Client: The target is a VOC domain-containing protein: MIKGFGGIFWRTRNLEAIKKWYSDVLQVEIEDWNGTVIKPQAGNETIFSFFSENDSYFPTEQQVMLNFQVYNLDETIKHLEQIGVPLAKKKESSEFGQFIWIEDPEGRLIELWEK

The starting antibody Fv, numbered sequentially along each chain, is: VH: QVQLQQSGPGLVKPSGTLSLTCAVSGASIKPYQFWSWVRQSPGRGLEWIGGITGSEVTYYSPSLKSRVTMSVDQPKNQFSLHLTSVTAADTAVYYCARLSFTESYWGQGTLVTVSS VL: DIQLTQSPSSLSVSVGDRVTITCRASQAIKHLLAWYQQKPGKAPKLLLYAADLLQSGVPSRFSGSGSGTDFTLTISSLQPEDFATYYCQHNFSMGFFGGGTKVEIK

Predicted structure:
């Protein structure tokens, strides 16, 4: 029935600002139609998962947390530092890989992941 | 509406410690939010000192990092600046601020004078 | 570290003049630049962010342009309340401020 994810659509209070932020900070080039097509790359997986309402892994008032898989997390950290974007939490490592977090312009926590 | 209210002594002796506190109202200091200190003097303009997240990830200006520490008191909704071994060159107006891609909220400013 | 160089350091201008202030970053920062206005005894006020986006309540005579390393603030027709010092700033928390541009009456 389900072939896979077809898209994620989000509301924003400031469309021009959010487009620039995602393009400049995460290098996700948002086009004139206010979106982009992200094609799966080798080794990329999309995780569909649920958290209980009281789980504090990300803010309880935040319904969804985006996780972007990156090619090289250490290079991503260097980029974020060069452009002045602070890490929201210290880098963490687990059996699932390495993780960092940043805040988007509207207060959403975003997770960046290297498998 | 987010408001920042500063407190702390306006006079510090040479070799002493400059200590300022910023109380936040209209919003809570969240673990992932970044809060900054900036100072301004006639000869140096605006100078970013550093910042801290609610989870206490810190970033300090390279020129000051050996003398600066910051902390967050989440129950009191406050964050603080400590600058050690002060000299006359540290005399400035000190601001706390919430500076992000789209946000700019500033405290009222505190003139801190380093003098005998 | 990103360093921001503003020019000129001061301008002597008249009401109605078109004012242009420049800011150069020591390395490319895409659109991640803000412009601030500061009047004596007051905290800086955000005018523009992301190089060219107007903050709420800022008059449309203010505009910004640029990306990468070279940025411009323009006041299309200077008003009496626009005499102030203007700063560029890398518009994230760890960014540094430019040296400022004082815009004063001729």
């Amino acid at each position: 029935m389900i072939k896979g994810f077809g898209g994620i659509f989000w509301r924003t209070r400031n469309l021009e600002a959010i487009k620039k932020w995602y393009s400049d900070v995460l290098q996700v080039e948002i086009e004139d139609w206010n979106g982009t097509v992200i094609k799966p790359q080798a080794g990329n997986e999309t995780i569909f998962s649920f958290f209980s309402e009281n789980d504090s892994y990300f803010p309880t008032e935040q319904q969804v947390m985006l996780n972007f898989q990156v090619y090289n997390l250490d290079e991503t950290i260097k980029h974020l530092e060069q452009i002045g974007v602070p890490l929201a939490k210290k880098k963490e490592s687990s059996e699932f890989g390495q993780f960092i977090w940043i805040e988007d312009p509207e207060g959403r926590l975003i997770e960046l992941w290297e498998k | 509406q987010v408001q920042l209210q500063q407190s702390g002594p306006g006079l510090v002796k040479p070799s002493g410690t400059l200590s300022l506190t910023c109380a936040v109202s209209g919003a809570s200091i969240k673990p992932y939010q970044f809060w900054s200190w900036v100072r301004q003097s006639p000869g140096r303009g605006l100078e970013w000192i550093g910042g801290i997240t609610g989870s206490e990830v810190t970033y300090y200006s390279p020129s000051l990092k050996s003398r600066v520490t910051m902390s967050v008191d989440q129950p009191k909704n406050q964050f603080s600046l400590h600058l050690t071994s002060v000299t006359a060159a540290d005399t400035a107006v000190y601001y706390c601020a919430r500076l992000s891609f789209t946000e700019s909220y500033w405290g009222q400013g505190t003139l801190v004078t380093v003098s005998s | 570290d990103i360093q921001l160089t503003q020019s000129p350091s001061s301008l002597s201008v008249s009401v109605g003049d078109r004012v242009t202030i420049t800011c150069r970053a020591s390395q490319a920062i895409k659109h991640l630049l803000a412009w601030y206005q500061q009047k004596p005894g007051k905290a800086p006020k955000l005018l523009l962010y992301a190089a060219d986006l107007l903050q709420s309540g800022v008059p449309s005579r203010f505009s910004g342009s640029g990306s990468g390393t070279d940025f411009t603030l323009t006041i299309s027709s200077l008003q009496p309340e626009d005499f102030a010092t203007y700063y560029c700033q890398h518009n994230f928390s760890m960014g540094f401020f430019g040296g400022g541009t004082k815009v004063e009456i001729k």

Consultant: All structures and binding effects here come from computation, not measurement.

Client: The first round puts alanine in place of heavy Tyr59 and valine in place of heavy Arg98. The tyrosine touches target Pro86 and hydrogen-bonds to Leu87's backbone; the arginine salt-bridges target Glu103. Does this hurt binding?

Consultant: Yes, predicted binding suffers badly. Neither replacement keeps a steady contact, probably because both are short and nonpolar. The starting design remains our template.

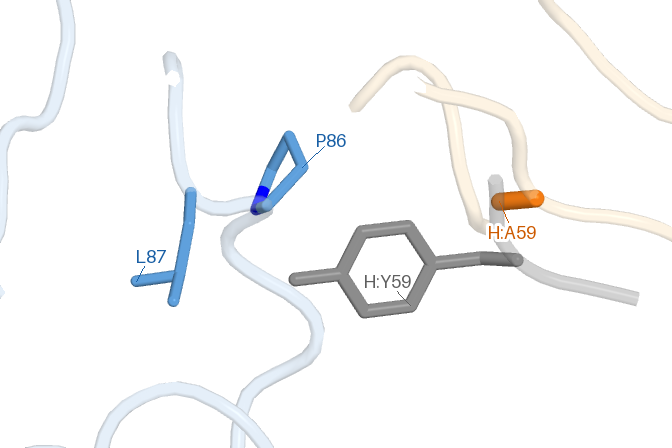
Alanine (orange) replaces heavy Tyr59 (gray) beside target Pro86 and Leu87 (blue). The close-ups each come from a single predicted structure, whose polar contacts are dashed; the text follows the consensus of the predictions, so the two can differ.

Client: Next, leucine replaces heavy Phe34, arginine light Tyr49, and serine light Asp52. The originals respectively touch target Pro86, contact Asn14 and Ala17, and salt-bridge Lys20. Is binding up, down or flat?

Consultant: Far down, in the prediction. No reliable bound arrangement emerges, so contacts cannot explain the loss.

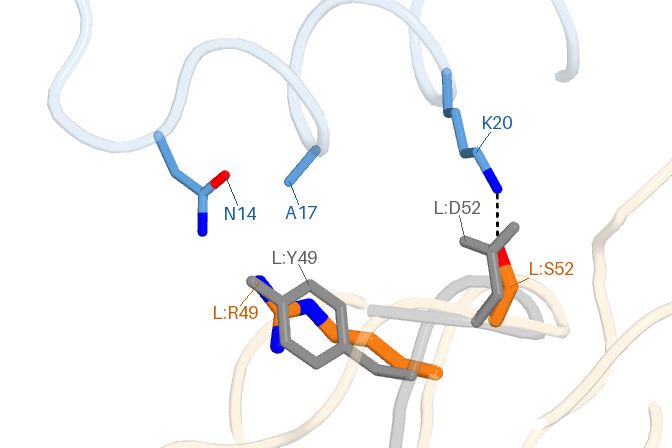
Arginine replaces light Tyr49 and serine light Asp52, near target Asn14, Ala17 and Lys20.

Client: Take arginine in place of heavy Tyr32, which lies against target Pro59, Ala88, Glu103, Gly107 and Leu109, and threonine in place of heavy Tyr59. Is the target bound less tightly?

Consultant: Yes, much less tightly, as modelled. Threonine makes no steady contact, and the salt bridges to target Glu61 and Glu103 disappear. Arginine sits near target Lys89, where like charges probably repel.

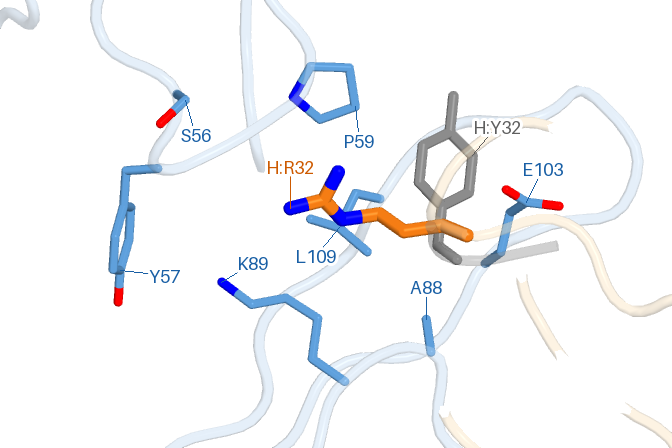
Arginine replaces heavy Tyr32 near target Ala88, Lys89 and Leu109.

Client: In the light chain, leucine replaces Lys30, aspartate Tyr49, and isoleucine Phe92. On the target, the lysine contacts Asp24, the tyrosine Asn14 and Ala17, and the phenylalanine Trp21, Val25, Gly84 and Val85. Does binding suffer?

Consultant: Yes, a large loss is predicted. The complex is too uncertain to say which contact is responsible.

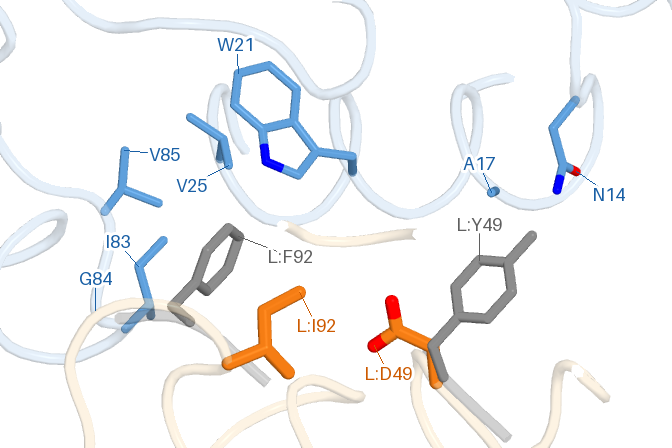
Isoleucine replaces light Phe92 and aspartate light Tyr49, with target Asn14, Trp21 and Val85.

Client: What about lysine in place of light Leu32 and leucine in place of light His90? Light Leu32 touches target Asp24 and Ile83, and the histidine hydrogen-bonds to that isoleucine's backbone. Up, down or flat?

Consultant: Computed binding goes down. Lysine keeps only target Ile83, which the new leucine merely grazes. Thinner packing may outweigh new backbone bonds to target Gly84.

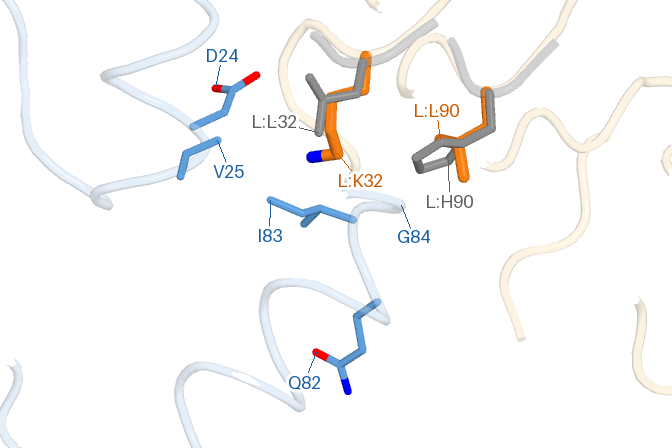
Lysine replaces light Leu32 and leucine light His90, near target Asp24 and Ile83.

Client: Now alanine replaces the widely contacting heavy Tyr32, and aspartate replaces heavy Val57, which rests on target Lys89. Is the hold looser?

Consultant: Yes, it is predicted to be far looser. Aspartate adds a bond to target Lys90's backbone, but alanine touches only target Glu103. Losing the ring's broad surface is a plausible cause.

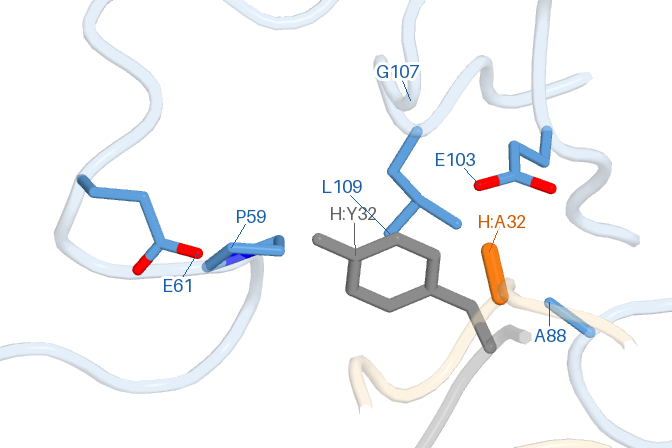
Alanine replaces heavy Tyr32 among target Pro59, Glu103 and Leu109.

Client: Does serine in place of light Phe92, the ring against target Trp21, Val25, Gly84 and Val85, hurt binding?

Consultant: No, it helps predicted binding, and this becomes the template. Serine hydrogen-bonds to target Ile83's backbone, while light Ser93 and Met94 gain backbone bonds to target Gly84. The smaller side chain apparently lets the loops settle together.

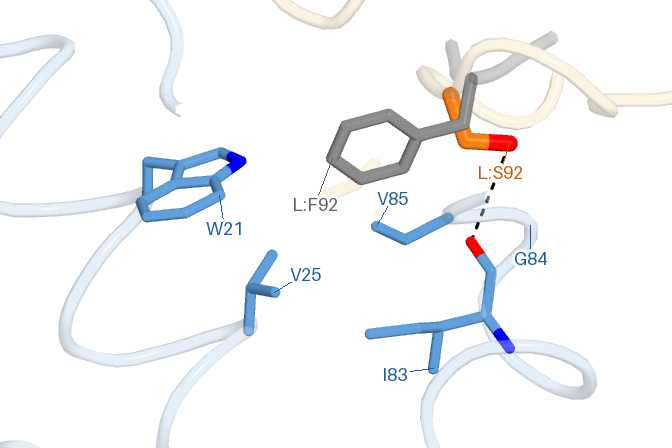
Serine replaces light Phe92 near target Trp21, Ile83 and Gly84.

Client: Isoleucine replaces heavy Thr102, which bonds to target Pro105's backbone, and proline replaces light Ser93, which bonds to target Gly84 and touches Pro86. Up, down or flat?

Consultant: Up, by prediction, and both swaps join the template. Isoleucine rests on target Pro105 and proline on target Pro86. Nonpolar contact or a stiffer loop may repay the lost hydrogen bonds, but neither swap is isolated.

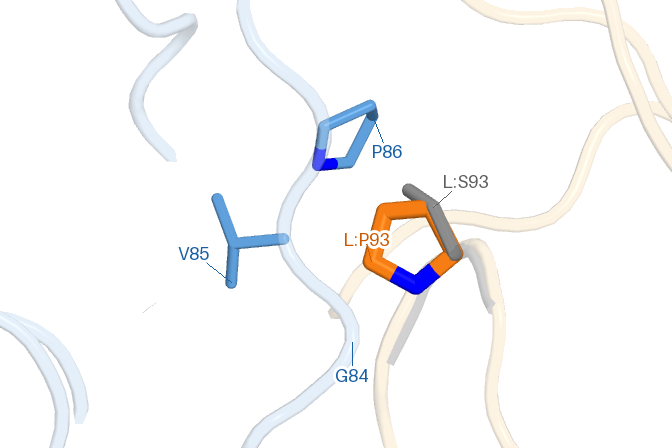
Proline replaces light Ser93 beside target Gly84, Val85 and Pro86.

Client: Heavy Phe34 and light Pro93 both touch target Pro86. Is binding weaker with threonine in place of each?

Consultant: Yes, it is expected to be much weaker. Light Thr93 keeps that contact, but heavy Thr34 loses it, and heavy-chain contacts with target Ala88, Lys89 and Glu103 go too. The ring may brace this region.

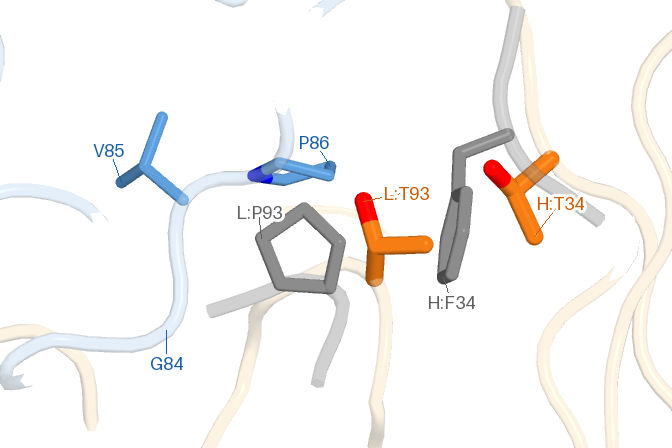
Threonines replace light Pro93 and heavy Phe34 around target Pro86.

Client: Phenylalanine replaces heavy Tyr32, threonine light Ser92, and serine light Pro93. On the target, the tyrosine touches Pro59, Glu103 and Leu109, and the light pair Ile83, Gly84 and Pro86. Does this hurt?

Consultant: No, modelled binding is essentially unchanged, so the template stays. Phenylalanine keeps broad contact, and threonine bonds to the backbones of target Ile83 and Gly84. Gains and losses may cancel.

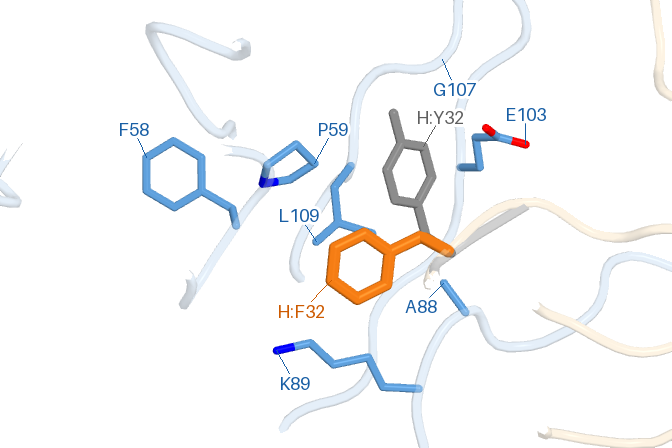
Phenylalanine replaces heavy Tyr32 among target Pro59, Ala88, Lys89 and Leu109.

Client: Which way does binding move with proline in place of light Ser92, the partner of target Ile83's backbone?

Consultant: Down, the prediction says. Proline makes no steady contact and has no hydrogen-bond donor, which likely explains the drop.

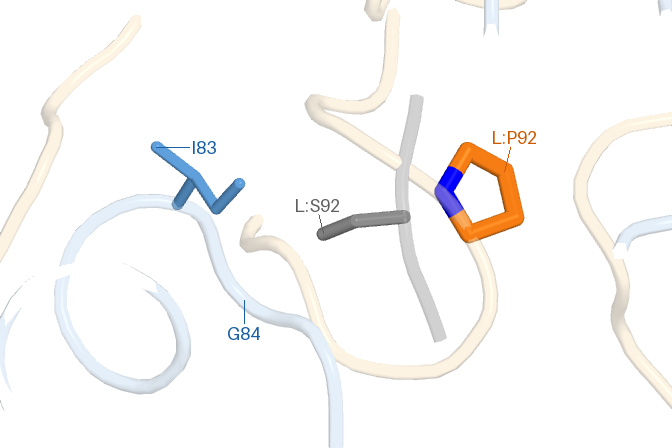
Proline replaces light Ser92 beside target Ile83 and Gly84.

Client: Heavy Lys30 salt-bridges target Glu61. Is the target held less tightly with phenylalanine in its place?

Consultant: No, about equally tightly as computed, and the template stands. The ring finds no lasting partner, suggesting this bridge contributes little.

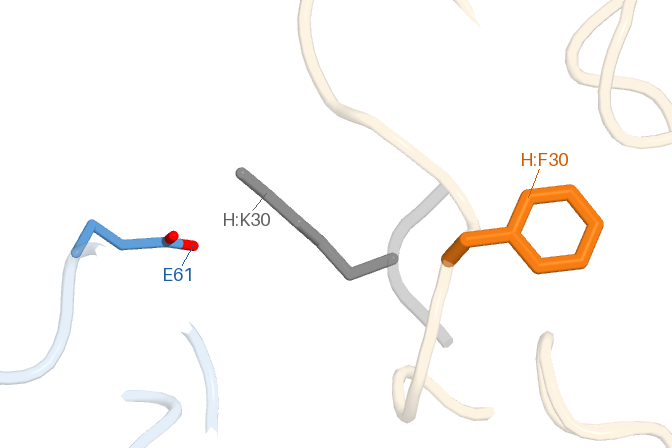
Phenylalanine replaces heavy Lys30 near target Glu61.

Client: Tyrosine replaces heavy Phe101, which touches target Ala17, Trp21 and Pro105, and glutamate replaces heavy Ile102, also on that proline. Does binding suffer?

Consultant: No, predicted binding is about level, and neither swap is kept. Tyrosine preserves the ring's contacts. Glutamate sits near the like-charged target Glu106, so that binder position seems tolerant.

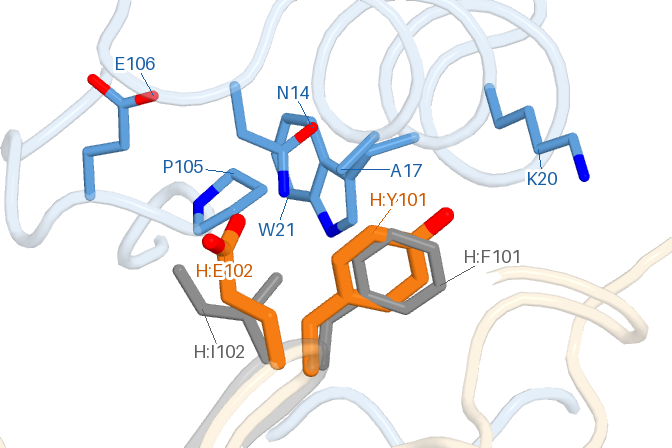
Tyrosine replaces heavy Phe101 and glutamate heavy Ile102, near target Trp21, Pro105 and Glu106.

Client: In the light chain, arginine replaces His31, valine Leu32, and phenylalanine Ser92. On the target, the histidine contacts Lys20 and Asp24, the leucine Asp24, Val25 and Ile83, and the serine Ile83 and Gly84. Up, down or flat?

Consultant: Sharply down in the modelling, with no dependable structure to interpret. Undoing the helpful serine swap may contribute.

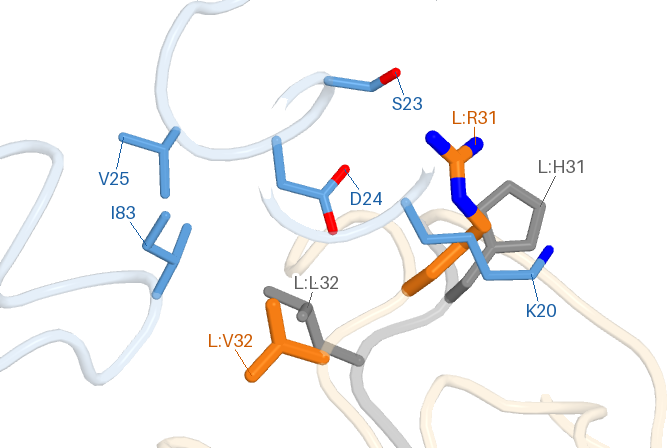
Arginine replaces light His31 and valine light Leu32, near target Lys20, Asp24 and Ile83.

Client: Phenylalanine again replaces heavy Tyr32, now with tryptophan in place of light Leu53, which touches target Glu16 and Ala17. Is binding weaker?

Consultant: Yes, it is predicted to weaken. Tryptophan keeps only target Glu16, while phenylalanine still covers target Pro59 and Leu109. Tryptophan's bulk may fit poorly, though neither swap appears alone.

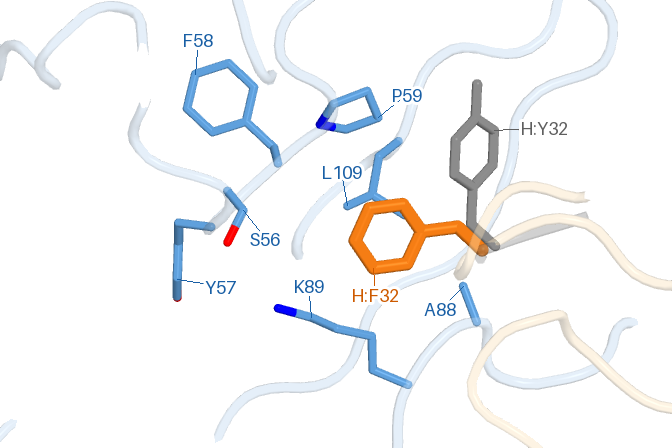
Phenylalanine replaces heavy Tyr32 beside target Pro59, Ala88 and Leu109.

Client: Threonine replaces heavy Ser100, which has no steady contact. Valine replaces light His90 and threonine light Ser92, both contacting target Ile83. Does this hurt?

Consultant: No, computed binding improves, and all three enter the template. Light Thr92 bonds to the backbones of target Ile83 and Gly84 and touches Val85, so its hydroxyl and methyl plausibly both help. Valine only brushes the target and heavy Thr100 stays clear, but either could act indirectly.

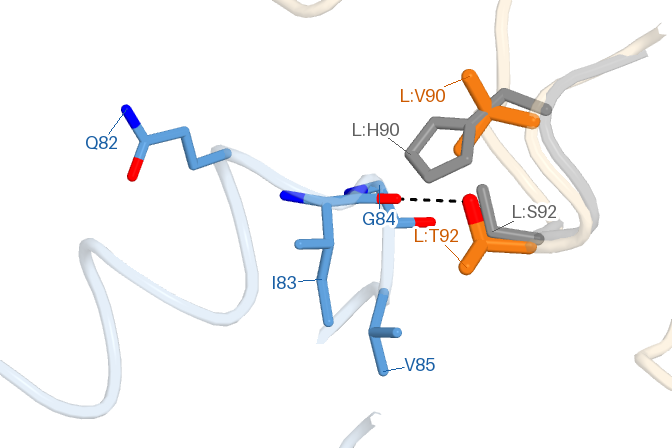
Threonine replaces light Ser92 and valine light His90, near target Ile83, Gly84 and Val85.

Client: And proline in place of light Thr92, with those backbone bonds: up, down or flat?

Consultant: Far down, as predicted. Proline scarcely reaches target Gly84, and losing threonine's hydrogen bonds and packing is the likely cause.

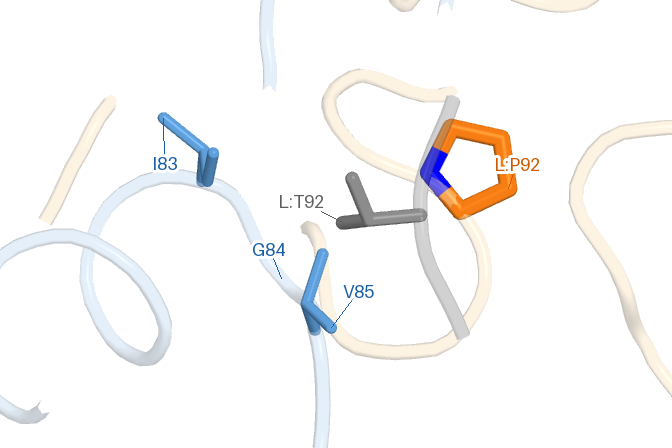
Proline replaces light Thr92 beside target Ile83, Gly84 and Val85.

Client: Which design is best overall?

Consultant: The template carrying heavy Thr100 and Ile102 with light Val90, Thr92 and Pro93. Its interface is confidently modelled, and its predicted binding is far better than at the start: VH: QVQLQQSGPGLVKPSGTLSLTCAVSGASIKPYQFWSWVRQSPGRGLEWIGGITGSEVTYYSPSLKSRVTMSVDQPKNQFSLHLTSVTAADTAVYYCARLTFIESYWGQGTLVTVSS VL: DIQLTQSPSSLSVSVGDRVTITCRASQAIKHLLAWYQQKPGKAPKLLLYAADLLQSGVPSRFSGSGSGTDFTLTISSLQPEDFATYYCQVNTPMGFFGGGTKVEIK

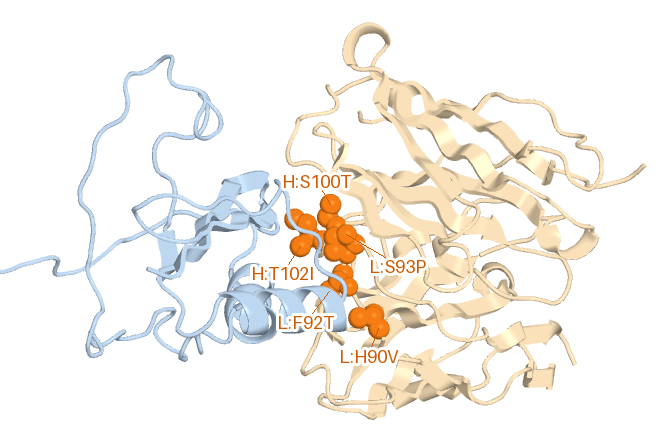
The final complex shows the target in pale blue, the binder in pale orange and changed side chains as orange spheres.

Client: What does this target want from a binder?

Consultant: The predictions favor a close fit along the target loop around Gly84 and Pro86. The clearest preference is a small hydroxyl side chain at light 92, bonding to the target's backbone; phenylalanine and proline do worse there. Beside it, light Pro93 and Met94 cover target Pro86.

They also favor rings at heavy 32, 34 and 59, heavy Arg98 opposite target Glu103, and keeping light His31, Leu32, Tyr49, Asp52 and Leu53 along the target's helix, though that evidence comes from combined swaps. Heavy 30 and 102 look more forgiving. Avoid shrinking those rings or placing positive charge beside target Lys89.